The target is a bacterial methylated-DNA--[protein]-cysteine S-methyltransferase.

Target sequence: MNNQEKIWQIVYQIPKGKVASYGQIATLADLPGYARYVGYTMKSLPSDTKLPWHRVVNSQGKISLPRGSVQYQTQKLELEKEGIIFVNEKFSMPKFQWHAS

Starting nanobody, numbered sequentially along the chain: EVQLLESGGGEVQPGGSLRLSCAASGFTFSKVFMSWYRQAPGKQREWVSVITSRGSAFYAESVKGRFTISRDNAKNTLYLQMSSLRAEDTAVYYCAKRDPSAGPPSWDPGFYWGQGTLVTVKP

All structures and binding changes here are computed, not measured: a model predicts each interface and scores it.

Trial 1 swaps the binder's Pro105 to Ser, in CDR3, and the variant ranks lower than the start. The proline lies against the target's Trp8, Tyr12, Leu45 and Leu51, while its backbone hydrogen-bonds to Thr49. With serine, the model cannot place the binder reliably. A small polar side chain probably covers this hydrophobic patch poorly and leaves the loop more flexible.

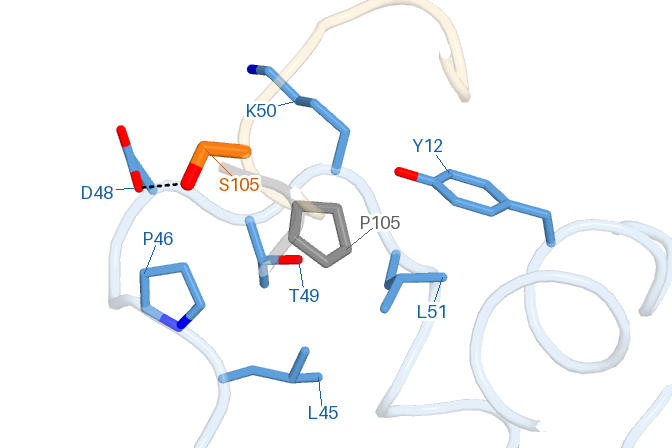
Pro105 to Ser near the target's Tyr12, Leu45, Thr49 and Leu51, with the old side chain gray, the new one orange and target residues blue. These views use one predicted model apiece and draw its polar contacts as dashes; some don't hold up in repeat predictions, and the text doesn't count them.

In trial 2, Arg98 to Ser in CDR3, predicted affinity falls sharply. The arginine forms a salt bridge with the target's Glu5 and rests against Trp8 on the same helix. Serine has neither the charge nor the reach for this, which may be why no dependable complex emerges.

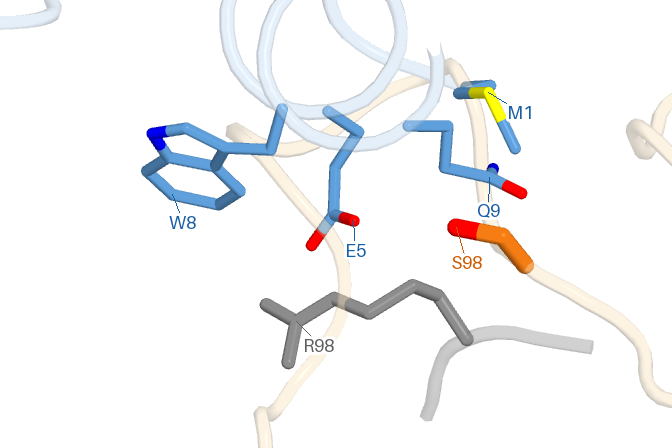
Arg98 to Ser, overlaid on the earlier pose, with the target's Glu5, Trp8 and Gln9.

Trial 3 changes Ser106 to Tyr, also in CDR3, and is far inferior by the score. The serine's contact is a main-chain hydrogen bond to the backbone of the target's Lys50. Tyrosine could in principle make the same bond, so that contact does not explain why the variant's placement becomes uncertain.

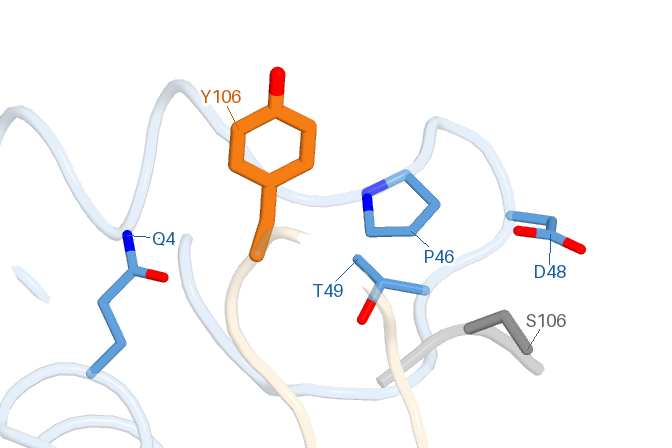
Ser106 to Tyr, superposed on the earlier pose, beside the target's Pro46, Asp48 and Thr49.

Ser106 to Asn, in trial 4, is predicted to be very damaging. Again there is no trustworthy pose in which to look for the bond to the target's Lys50. Asparagine is polar and much smaller than tyrosine, so aromatic bulk alone cannot be the trouble.

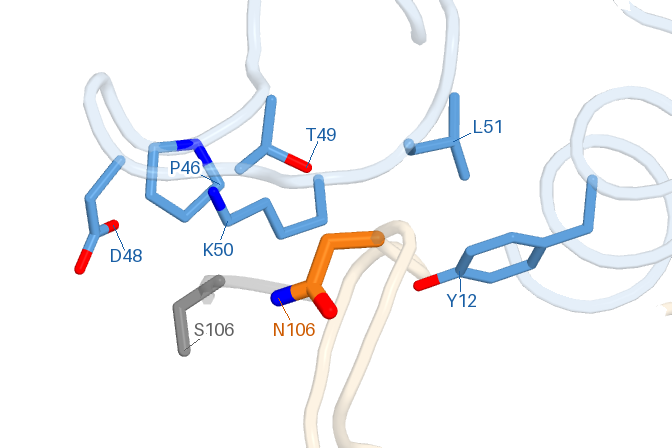
Ser106 to Asn, laid onto the earlier pose, near the target's Asp48, Thr49 and Lys50.

Trial 5 combines Pro104 to Gly with Ser106 to Ile, and the pair ranks far lower. The binder's Pro104 sits against the target's Trp8 and Pro46; glycine removes that ring and probably loosens CDR3. The variant has no well-defined binding mode, and the loss cannot be divided between the two swaps.

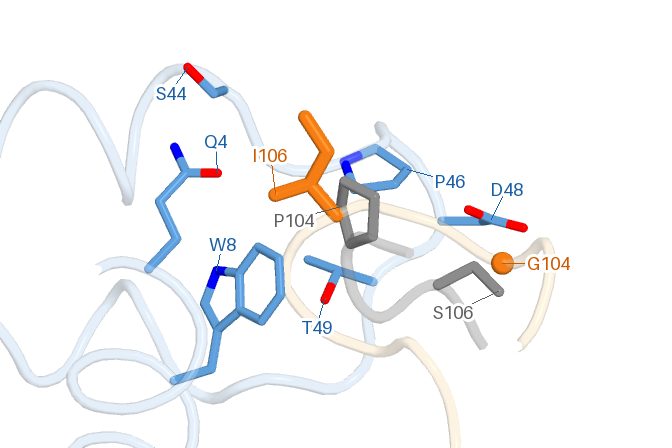
Pro104 to Gly and Ser106 to Ile, overlaid on the earlier pose, with the target's Trp8, Pro46 and Asp48.

With Ser106 to Glu in trial 6, the nanobody is much less likely to bind, by the model. The serine's backbone bond gives way to an uncertain interface. Repulsion from the target's nearby Asp48 is conceivable, but uncharged replacements also fare very badly, so the simpler inference is that the starting design is sensitive to change at this position.

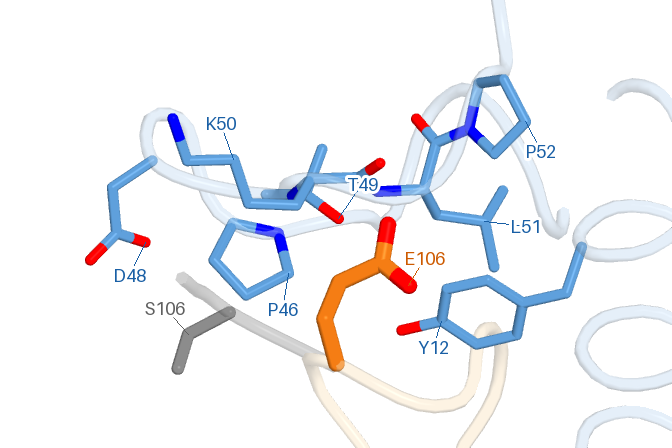
Ser106 to Glu, superposed on the earlier pose, near the target's Asp48, Lys50 and Leu51.

Trial 7 takes Gly103 to Phe in CDR3, and predicted affinity falls steeply. The glycine only grazes the target's Trp8. One might imagine a phenyl ring stacking there, but the model finds no convincing arrangement. The ring may disturb the loop just ahead of its two consecutive prolines, though the contacts do not establish this.

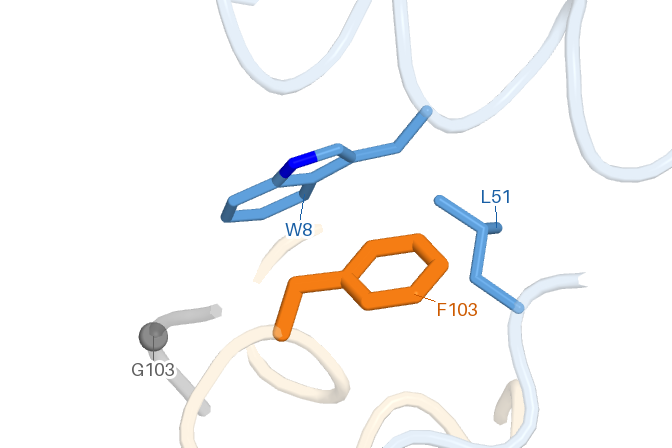
Gly103 to Phe with the target's Trp8 and Leu51.

In trial 8, Arg98 to Met ranks lower, leaving the start as the running best. Methionine keeps a long, flexible side chain but cannot form the salt bridge with the target's Glu5, and its own contacts remain uncertain. It costs less than serine does, which suggests that both length and charge count here.

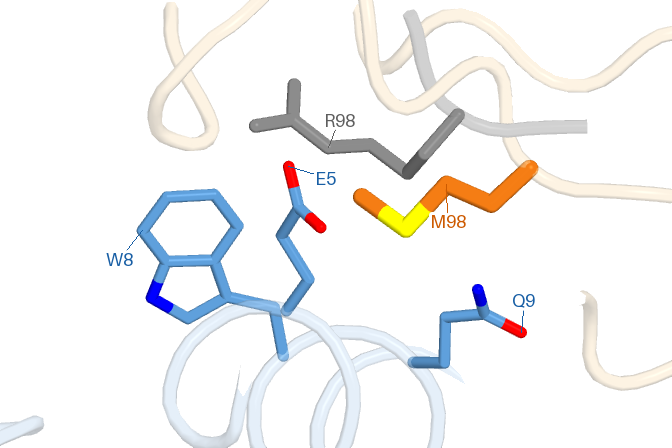
Arg98 to Met beside the target's Glu5, Trp8 and Gln9.

Trial 9 swaps Arg54 to Lys in CDR2, and predicted affinity rises, making this the running best. Arginine merely lies against the target's Asp30, whereas lysine keeps that contact and adds a salt bridge. Both are positive, so the shorter lysine presumably positions its charge better. The gain comes despite two losses elsewhere: the binder's Lys64 no longer hydrogen-bonds to the backbone of the target's His99, and the binder's Pro109 leaves the target's Tyr12.

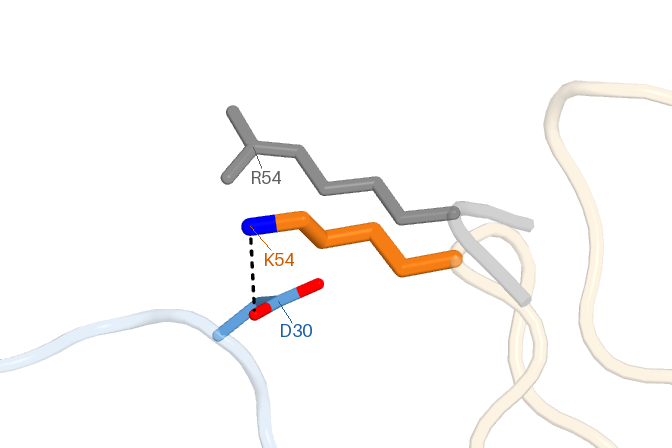
Arg54 to Lys with the target's Asp30.

Trial 10 adds Val50 to Tyr and Gly103 to Ser to the Lys54 design, and the result is far inferior by the score. Val50, in CDR2, touches the target's Gln13, while Gly103 has only a glancing contact with the target's Trp8. Tyrosine might crowd the helix or serine might alter the loop, but with both changed and no reliable pose, neither can be singled out.

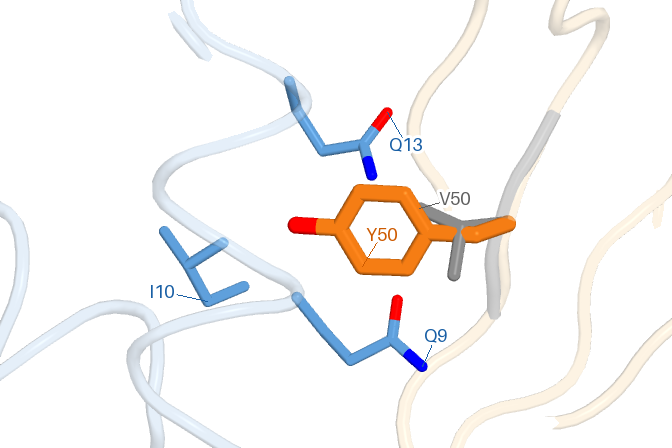
Val50 to Tyr, laid onto the earlier pose, near the target's Gln9, Ile10 and Gln13.

Trial 11 repeats Pro105 to Ser, now with Lys54 present, and it ranks far below the running best. Here the proline contacts the target's Trp8 and Leu45 and keeps its backbone bond to Thr49. Serine again leaves the complex poorly defined. Losses in two backgrounds support the idea that this patch suits a rigid, nonpolar ring.

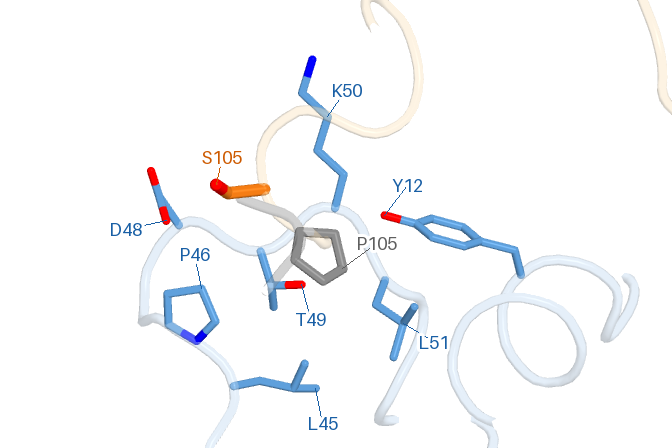
Pro105 to Ser among the target's Tyr12, Leu45, Pro46 and Thr49.

Phe58 to Gln, the CDR2 swap in trial 12, is predicted to be severely damaging. In the running best, the phenyl ring nestles among the target's Ile10, Leu28, Trp98 and Ala100. The glutamine variant cannot be placed with confidence. Its amide is probably a poor match for this nonpolar surface, where it would give up water and gain little in return.

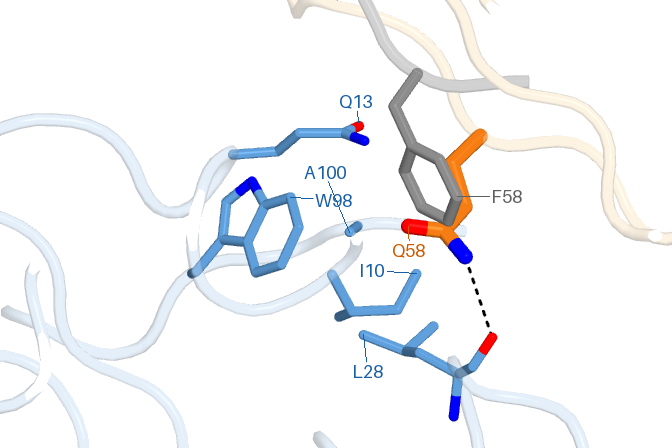
Phe58 to Gln with the target's Ile10, Leu28, Trp98 and Ala100.

Trial 13 changes Phe58 to Ile, which is superior by the score and is carried forward. Isoleucine retains the target's Trp98 and Ala100 but gives up Ile10 and Leu28. Nearby, the binder's Phe33 picks up the target's Ala29, and the binder's Thr52 now touches and hydrogen-bonds to Asp30. The target's Gln13 loses its hydrogen bond with the binder's Trp47 and its contact with Val50. A smaller side chain that is still hydrophobic seems to let CDR2 settle toward Asp30.

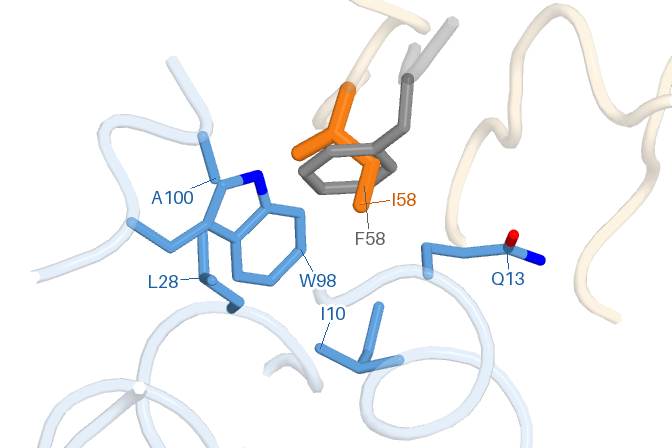
Phe58 to Ile with the target's Ile10, Gln13, Leu28, Trp98 and Ala100.

In trial 14, Val50 to Met makes the nanobody more likely to bind, by the model, and joins the running best. By now the valine only brushes the target's Ile10, whereas methionine reaches Gln9 and Gln13. Its longer, unbranched chain plausibly fills a gap against the helix. The binder's Tyr59 also gains a main-chain hydrogen bond with the backbone of the target's Ala100, while the binder's Val32 and Arg98 lose contact with the target's Met1 and Trp8, respectively.

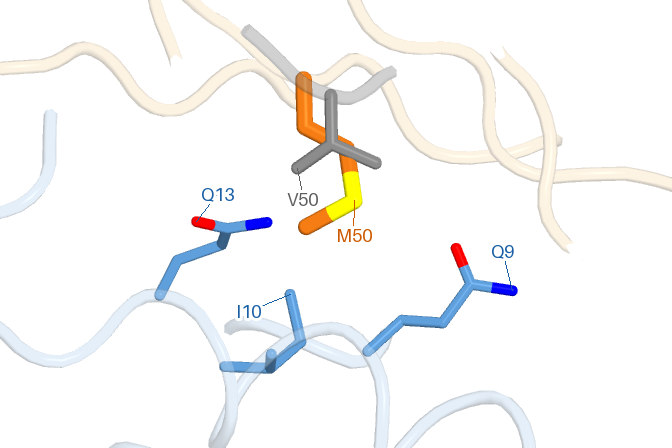
Val50 to Met beside the target's Gln9, Ile10 and Gln13.

Gly103 to Asn, in trial 15, is predicted to be tolerated, ranking about level, and is not kept. Glycine skims the target's Glu5 and Trp8, and asparagine finds no consistent partner. The binder's Ser56 loses its hydrogen bond to the target's Asp30, and its Pro104 and Pro105 slip off the target's Pro46 and Leu51, all at no evident cost.

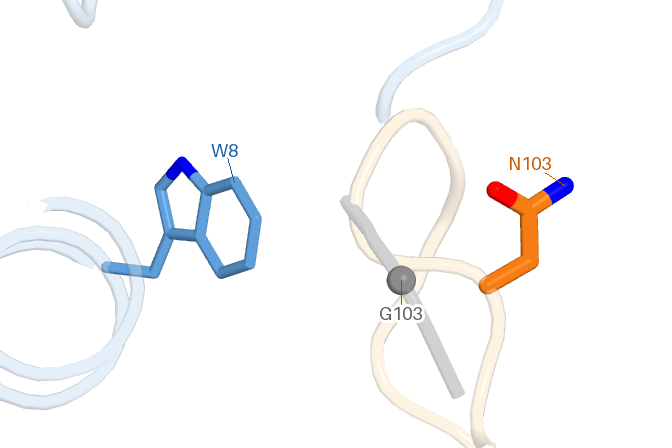
Gly103 to Asn near the target's Trp8.

Trial 16 swaps Arg98 to His, and predicted affinity falls. Histidine still touches the target's Gln9 but loses both the packing and the salt bridge with Glu5. Further along CDR3, Pro104 and Pro105 part from the target's Pro46 and Leu51, and Ser106 loses its backbone bond to Lys50, although the binder's Val32 regains Met1. As with serine and methionine, the likely problem is the lack of a positive charge on a long side chain.

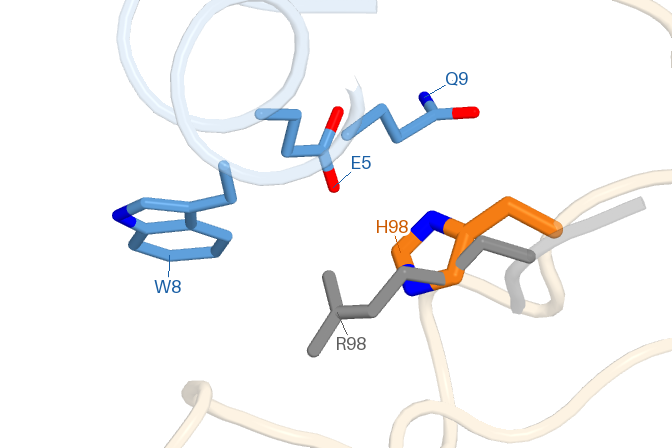
Arg98 to His with the target's Glu5, Trp8 and Gln9.

Trial 17 pairs Tyr59 to Val with Ser106 to Ile; predicted affinity is essentially unchanged, and the running best stands. In CDR2, Val59 preserves the backbone bond to the target's Ala100 and adds a contact with Ser101, while the neighbouring Ile58 reaches the target's Leu28. Ile106 trades the backbone bond to the target's Lys50 for a faint touch. Position 106 may be more forgiving in this background, or the two swaps may offset each other.

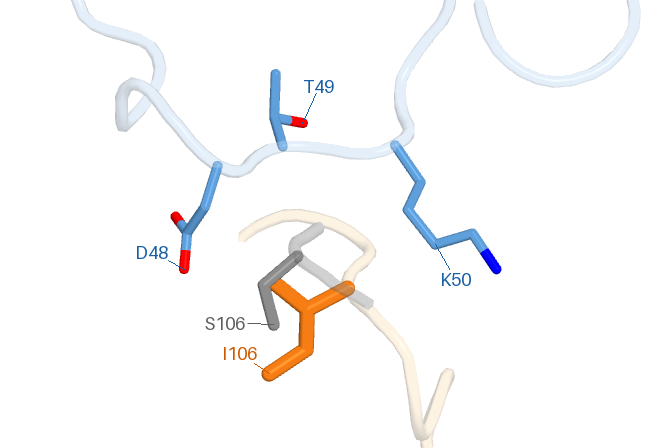
Ser106 to Ile near the target's Asp48, Thr49 and Lys50.

In trial 18, Gly103 to Leu ranks about the same and is left behind. Leucine replaces the glycine's marginal contacts with no lasting one of its own. The binder's Ile58 gains the target's Leu28, while Pro105 loses its backbone bond to the target's Thr49. With asparagine and leucine both neutral, a side chain at 103 seems to contribute little in this design.

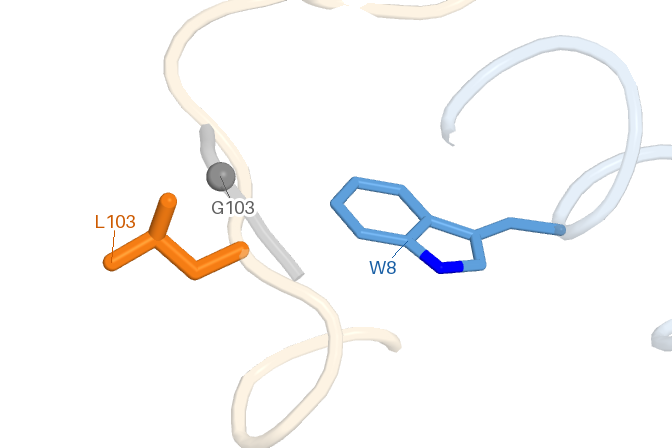
Gly103 to Leu near the target's Trp8.

Trial 19 combines Ser56 to Thr with Ser106 to Gln, and the variant ranks higher, so both are kept. Thr56, in CDR2, maintains the hydrogen bond to the target's Asp30 and adds packing against Leu28, as an extra methyl group might allow. Gln106 lacks the backbone bond to the target's Lys50 and only lightly touches it and Asp48, while the binder's Pro104 gains the target's Leu45. The threonine offers the more obvious chemistry, but neither swap is tested alone, so the credit belongs to the pair.

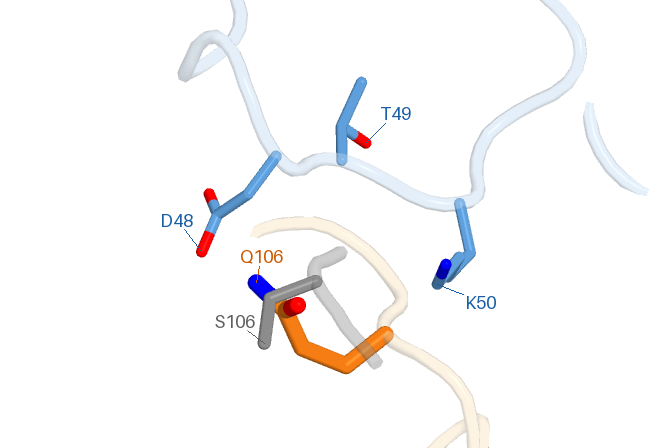
Ser106 to Gln beside the target's Asp48, Thr49 and Lys50.

The best design overall carries Val50 to Met, Arg54 to Lys, Ser56 to Thr, Phe58 to Ile and Ser106 to Gln. It ranks far higher than the start, and its interface is predicted with confidence.

Final sequence: EVQLLESGGGEVQPGGSLRLSCAASGFTFSKVFMSWYRQAPGKQREWVSMITSKGTAIYAESVKGRFTISRDNAKNTLYLQMSSLRAEDTAVYYCAKRDPSAGPPQWDPGFYWGQGTLVTVKP

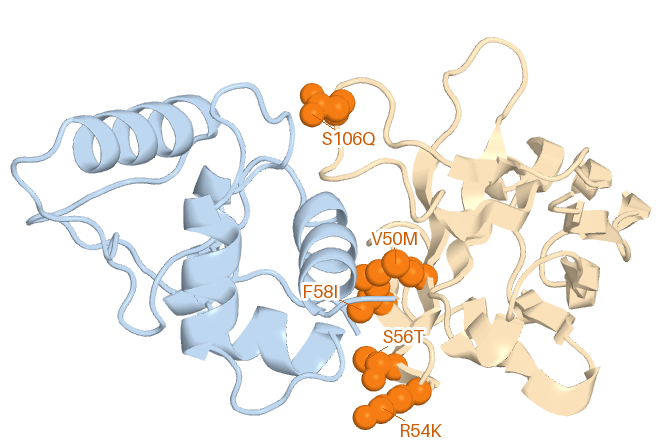
The whole final complex, with the target pale blue, the binder pale orange and the side chains that differ from the start as orange spheres.

The predictions favor a binder that grips the target's N-terminal helix and the loops around it. In CDR3, that means a long, positive Arg98 for the target's Glu5, and rigid nonpolar rings at Pro104 and Pro105 for the patch formed by Trp8, Tyr12, Leu45, Pro46 and Leu51. The binder's Pro109 and Trp107 extend this contact at the target's Tyr12 and Lys50. Phe33 in CDR1 covers the target's Met1, Lys6, Gln9 and Ile10, and the framework's Tyr37 and Trp47 meet Gln13, although no trial varies these supporting residues.

In CDR2, the model prefers a flexible hydrophobic Met50 against the target's Gln9 and Ile10, and a compact hydrophobic Ile58 against Trp98 and Ala100. It also favors surrounding the target's Asp30 with Lys54 and the small hydroxyl-bearing Thr52 and Thr56; in the final pose, Lys54 holds it through packing and a backbone hydrogen bond rather than the earlier salt bridge. The binder's Tyr59 and Lys64 hydrogen-bond to the backbone of the target's C-terminal tail.

The predictions argue against removing the charge at binder position 98, replacing Pro105 with a small polar residue, putting a polar amide at 58 or placing a phenyl ring at 103. Position 106 calls for caution, since its swaps are very damaging by the score in the starting design and are accommodated only later, each time alongside a second swap and with CDR2 already changed.